User: How does this minibinder sit on its target, a conjugal transfer protein from Enterobacter agglomerans?

Target: MKLSATAVALLCLTASYAAPSYAKDPCATVMCMYGKVTGNSGGDDCKGPEKDFFDIVKKKKGKFQASKTSDARKTFLVECKGADPSSIAEIISKFGRSS

Starting design: GIKKLEKYFKFFRSMHEPLPKKVREAIKNGDKEEFEELVFQFRQANEFLKKIVKKKKKKKKKKEEKLLKEMEKELERMEREMNRLARKFERKFN

Predicted starting complex, target first:
């Protein structure tokens, strides 16, 4: 489902009552995870976005599913419309299957 | 190291390079929702990167400081370009 920019803008206006870190931000996660790929720490500001990436885990009968985890992580990163597919692929190649 | 930061700067540029094309396509198609979503994501990402770059500049290592200043200027230039495209969109649909 595609969220309209008007609907997202309304959420941002009403979210002035909520802390900025309530919603997951796939573009922040892409930027922070690519920082990890390149050895460039984003500091404390990247702790949340990195956690959002690594918290995406797929299990079957309690067993970690590396390929399904990687696919789910990629699906989240592609929500960032500005992110280049090759950069997403670098992130997934290095961290997509990691527990 | 300076090489790792240069690679990150190239990545930052690559996030923004396809954006004018996607924005122009949304304008051509009259796809207001796609246009507004692209602008929103860009502004959120740009502000997040400015914050990270500003904090890294406080480390005051000479080589990295120069590159970080260049990154900061490029973020400001890209913000101005996105604002220009947003005004173009509004004139078309005004």
């Amino acid at each position: 489902m595609k969220l309209s920019a008007t609907a997202v803008a309304l959420l941002c206006l009403t979210a002035s009552y909520a802390a900025p870190s309530y919603a997951k931000d796939p573009c922040a996660t892409v930027m922070c995870m690519y920082g990890k790929v390149t050895g460039n720490s984003g500091g404390d500001d990247c702790k949340g976005p990195e956690k959002d990436f690594f918290d995406i885990v797929k299990k079957k009968k309690g067993k970690f599913q590396a390929s399904k985890t990687s696919d789910a992580r990629k699906t989240f990163l592609v929500e960032c419309k500005g992110a280049d597919p090759s950069s997403i692929a670098e992130i997934i190649s290095k961290f997509g299957r990691s527990s | 190291g300076i090489k790792k930061l240069e690679k990150y700067f190239k990545f930052f540029r690559s996030m923004h390079e396809p954006l004018p094309k996607k924005v122009r396509e949304a304008i051509k198609n009259g796809d207001k929702e796609e246009f507004e979503e692209l602008v929103f994501q860009f502004r959120q990402a740009n502000e997040f990167l400015k914050k990270i770059v500003k904090k890294k500049k406080k480390k005051k290592k000479k080589k990295e400081e120069k590159l970080l200043k260049e990154m900061e200027k490029e973020l400001e230039r890209m913000e101005r370009e996105m604002n220009r495209l947003a005004r173009k969109f509004e004139r078309k649909f005004n």

Model: Two binder helices form most of the interface. From the first, Y8, F11 and M15 cover the target's surface around M31 and Y34. From the second, F48 lies against target A28, M31 and C32, while E34 and E37 pair with target K81, and K51 and K55 with target D45. Every structure and effect here is predicted, not measured. Each candidate is compared with the best design so far, called the reference.

User: What does the substitution K7->R do?

Model: Predicted affinity is essentially unchanged, so K7 stays. Both long, positive side chains rest on target T38 and form a salt bridge with target E90.

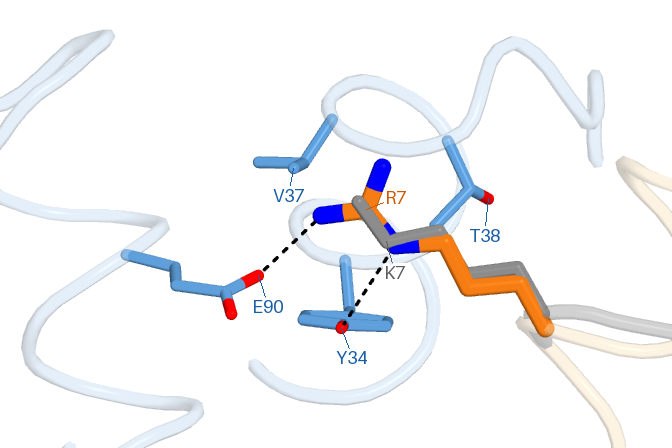
K7->R near target Y34, T38 and E90, with the old side chain gray, the new one orange and target residues blue. The close-ups each come from a single predicted structure, whose polar contacts are dashed; the text follows the consensus of the predictions, so the two can differ.

User: And K56->I?

Model: It gives a predicted gain and becomes the reference. Lysine's hydrogen bond to the backbone of target S41 gives way to isoleucine packing against target N40. Binder Y8, I52 and K55 also gain contacts, suggesting a snugger fit nearby.

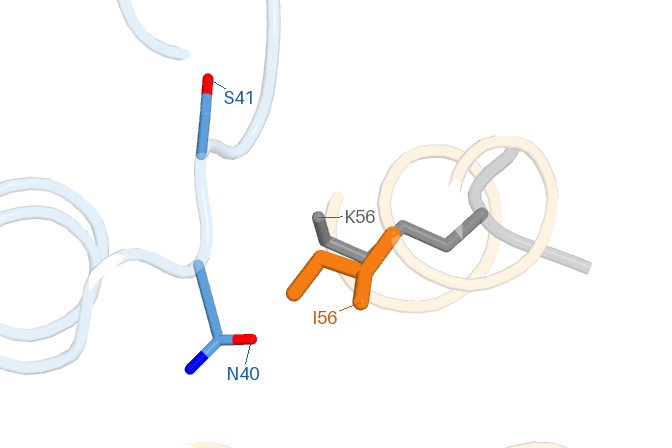
K56->I beside target N40 and S41.

User: What about K7->G with Y8->N?

Model: Predicted affinity is much lower. The pose shifts, glycine loses the salt bridge to target E90, and asparagine meets target N40 instead of covering Y34, G35 and T38. Either shortened side chain could be responsible.

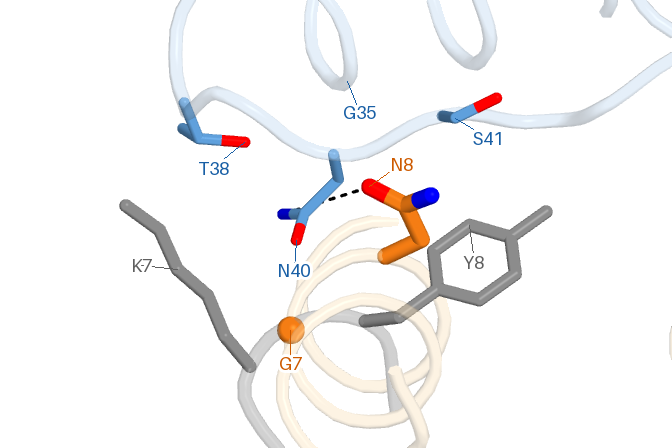
K7->G and Y8->N near target G35, T38 and N40, with the old binder overlaid on the new pose.

User: How does K51->S fare?

Model: It brings a large predicted loss. Lysine lies against target D45, whereas serine hydrogen-bonds to it, and binder K60 loses its hydrogen bond to target N40. A long, positive side chain probably suits this acidic spot better.

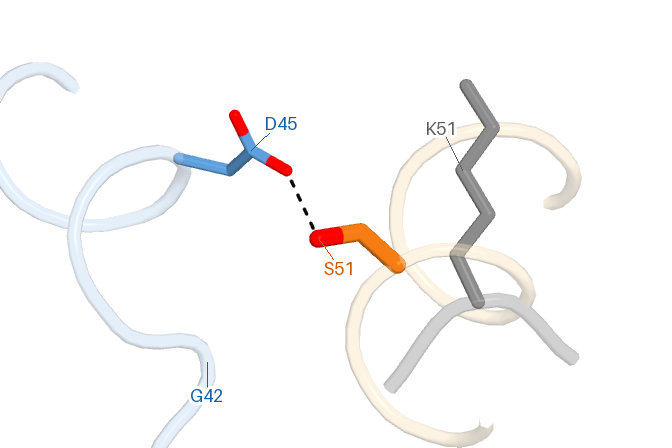
K51->S beside target G42 and D45.

User: What happens with P18->G and A45->D together?

Model: Predicted affinity is higher, and both enter the reference. Binder D45 packs against target C27 and M31, which alanine only grazes, despite sitting near the like-charged target D25. Neither residue at binder position 18 holds a target contact, though removing proline might relax the first helix. Their contributions cannot be separated.

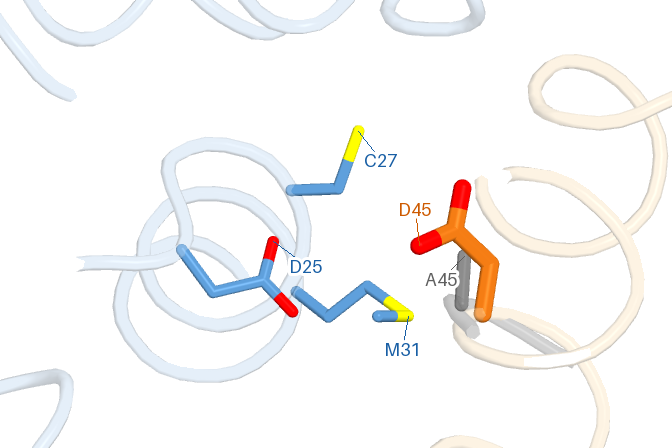
A45->D near target D25, C27 and M31.

User: What does Y8->N do alone?

Model: The predicted loss is large. Tyrosine spans target Y34, G35, T38 and N40 and hydrogen-bonds to the backbone of target M31. Asparagine reaches only T38, and its hydrogen bond there apparently cannot replace the ring's broad coverage.

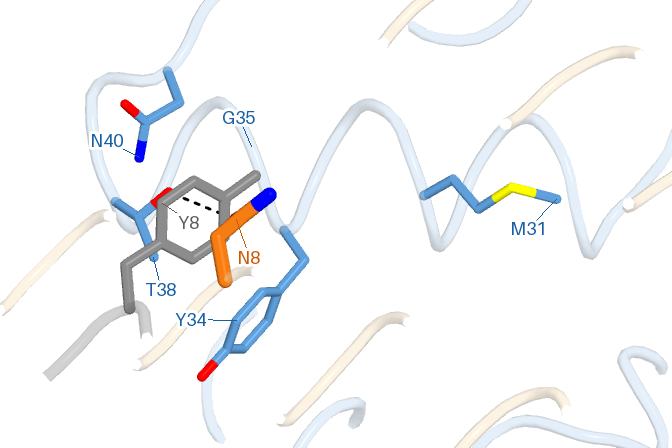
Y8->N among target M31, Y34, G35, T38 and N40.

User: And E34->R with F48->M?

Model: This candidate has far lower predicted affinity. It cannot be placed reliably, so its contacts are unknown. In the reference, binder F48 covers the patch around target M31 while binder E34 has no stable contact. That makes losing the ring a plausible cause, though the charge reversal may matter too.

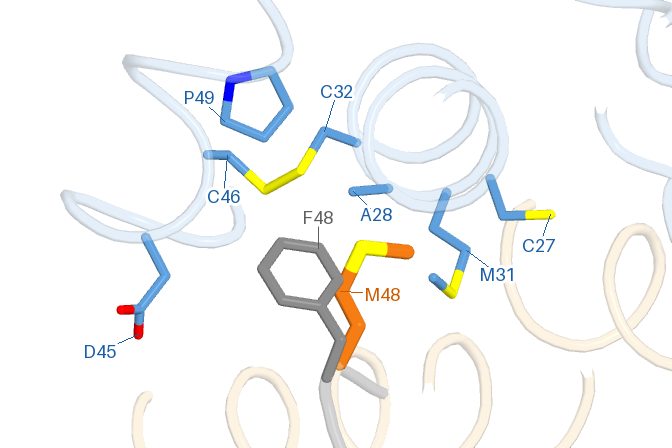
F48->M overlaid on the reference pose, near target A28, M31, C32 and D45.

User: How about F11->L?

Model: A large predicted loss follows. Phenylalanine sits among target V30, M31, Y34 and S87. Its broad ring may fill that site better, but the leucine candidate has no dependable pose to compare.

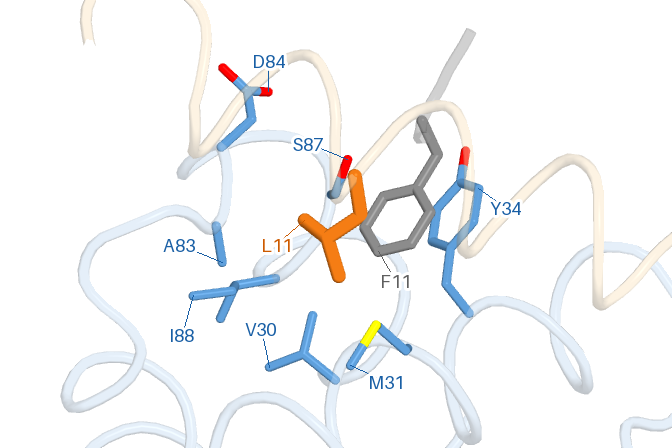
F11->L overlaid on the reference pose, near target V30, M31, Y34 and S87.

User: What comes of L5->Q?

Model: Predicted affinity is much lower. Leucine only brushes target N40, while glutamine hydrogen-bonds to it. Binder Y8 loses its hydrogen bond to the backbone of target M31, but these small changes do not clearly explain the drop.

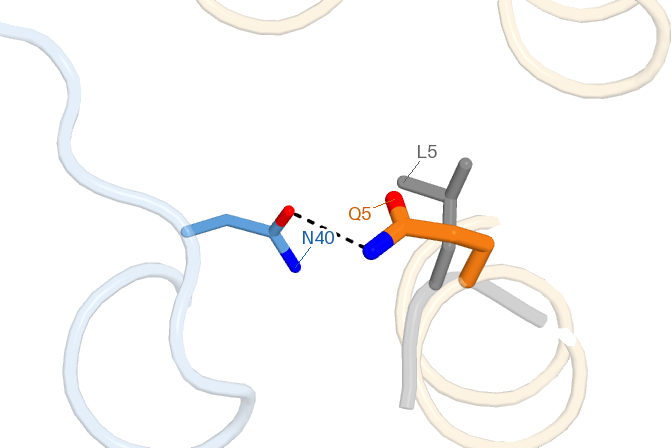
L5->Q beside target N40, with the old binder overlaid on the new pose.

User: And F48->I?

Model: That is a predicted loss. Phenylalanine touches target A28, M31, C32, D45 and C46, and isoleucine keeps only M31. Hydrophobicity alone seems insufficient without the ring's reach.

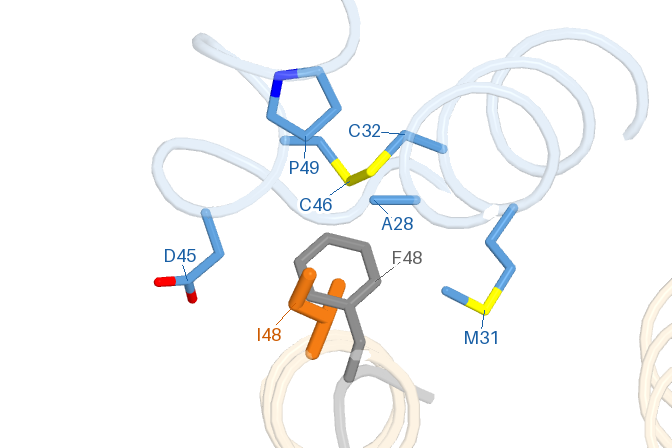
F48->I among target A28, M31, C32, D45 and C46.

User: What does I56->H do?

Model: It lowers predicted affinity sharply. Histidine gives up isoleucine's packing on target N40 and finds no lasting partner, while binder K51 and I52 also lose contacts. Isoleucine may help seat this stretch of helix.

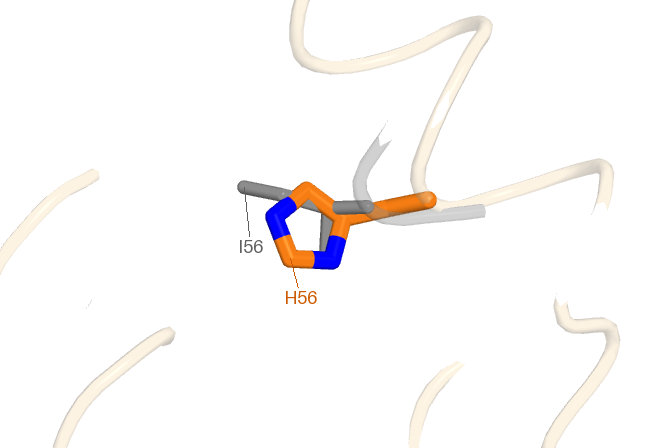
I56->H with the old binder overlaid on the new pose and no target residue close enough to draw.

User: What about M15->Q with F48->W?

Model: Together they cause a large predicted loss. Glutamine keeps target M31 but loses A83. Tryptophan retains most of phenylalanine's partners, trades target C46 for P49 and hydrogen-bonds to target D25. Added polarity at the first site or bulk at the second could be the cost.

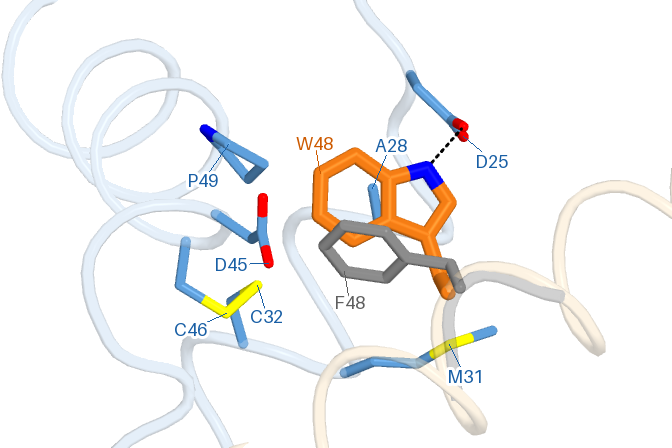
F48->W near target D25, M31, C46 and P49, with the old binder overlaid on the new pose.

User: How does L5->P fare?

Model: Predicted affinity is higher, making this the reference. Leucine's faint contact with target N40 disappears, but binder K3 now engages target G39 and N40, and binder F12 reaches target M31. Proline is often tolerated at a helix's start and may position the preceding loop. Binder Y8 loses its hydrogen bond here too, so that bond looks dispensable.

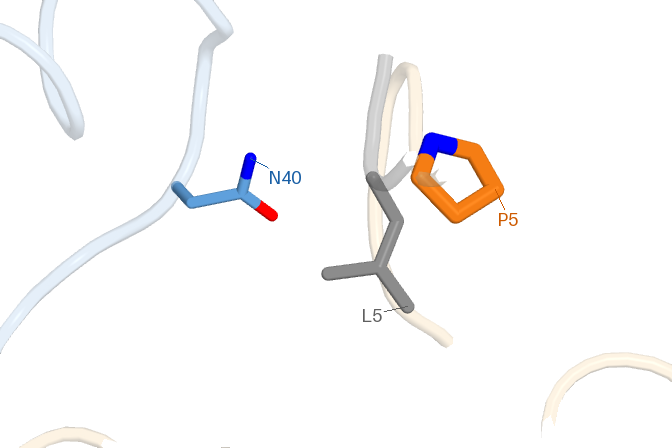
L5->P beside target N40.

User: And Y8->N with binder D45->H?

Model: The result is a large predicted loss. Asparagine keeps target T38 but loses G35 and N40. Histidine meets target M31 instead of C27 and removes the like-charge pairing with target D25. Since Y8->N is costly alone, histidine's own effect is unclear.

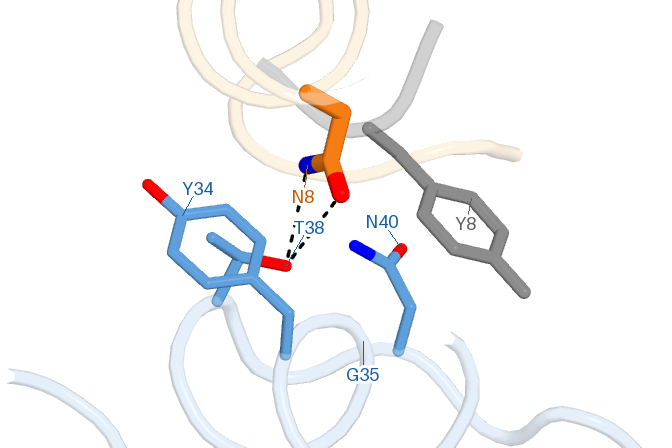
Y8->N near target G35, T38 and N40, with the old binder overlaid on the new pose.

User: What does F11->L do in this reference?

Model: Predicted affinity is again far lower. Leucine touches the same target residues, V30, M31, Y34 and S87, but binder K7 and Y8 both lose target T38, and Y8 also loses target N40. Despite new contacts from binder S14 and M15, the helix may sit less well without the ring.

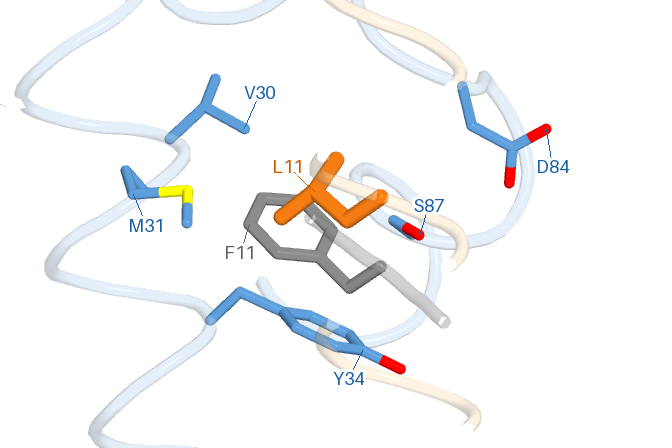
F11->L among target V30, M31, Y34 and S87.

User: What about K7->G with binder D45->R?

Model: This pair gives a large predicted loss, with no trustworthy pose. Glycine removes the side chain that meets target Y34, T38 and E90, while arginine might crowd the site by target C27. Neither substitution is tested alone.

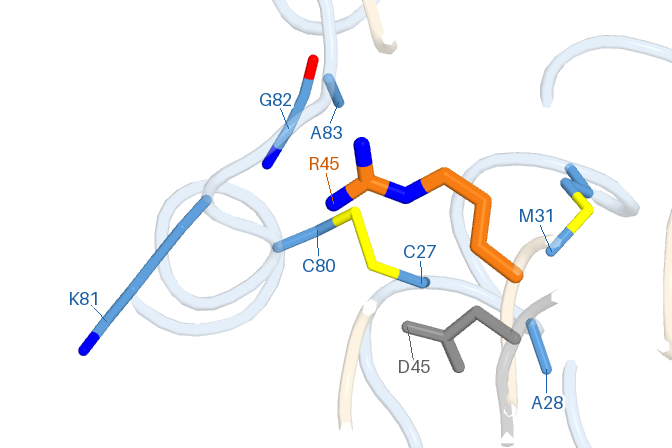
Binder D45->R overlaid on the reference pose, near target C27, M31 and K81.

User: Which design is best overall, and what does this target want?

Model: The best carries L5->P, P18->G, A45->D and K56->I. Its predicted affinity is much higher than the starting design's, and its interface is confidently modelled.

Final design: GIKKPEKYFKFFRSMHEGLPKKVREAIKNGDKEEFEELVFQFRQDNEFLKKIVKKIKKKKKKKEEKLLKEMEKELERMEREMNRLARKFERKFN

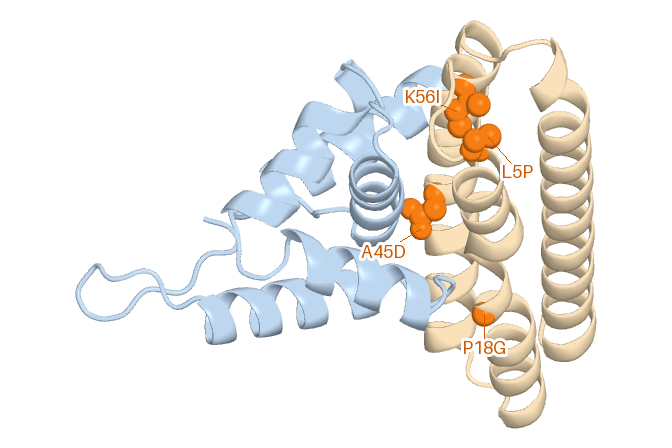
The final complex, with the target pale blue, the binder pale orange and the substituted side chains as orange spheres.

The predictions favor an aromatic core on the binder: Y8 across target G35, T38 and N40, with phenylalanines at 11 and 48 around target M31, alongside binder M15. Around that core they favor lysine or arginine at binder position 7 facing target E90, lysine at 51, isoleucine at 56 and proline at 5. Binder G18 and D45 are supported only as a pair. In the final model, binder E34, E37 and Q41 hold target K81 and binder K55 pairs with target D45, though no candidate isolates their value.

The predictions disfavor shrinking the aromatic residues, serine at binder position 51, glutamine at 5 and histidine at 56. Several candidates add a hydrogen bond yet lose predicted affinity, so preserving broad packing appears to matter more.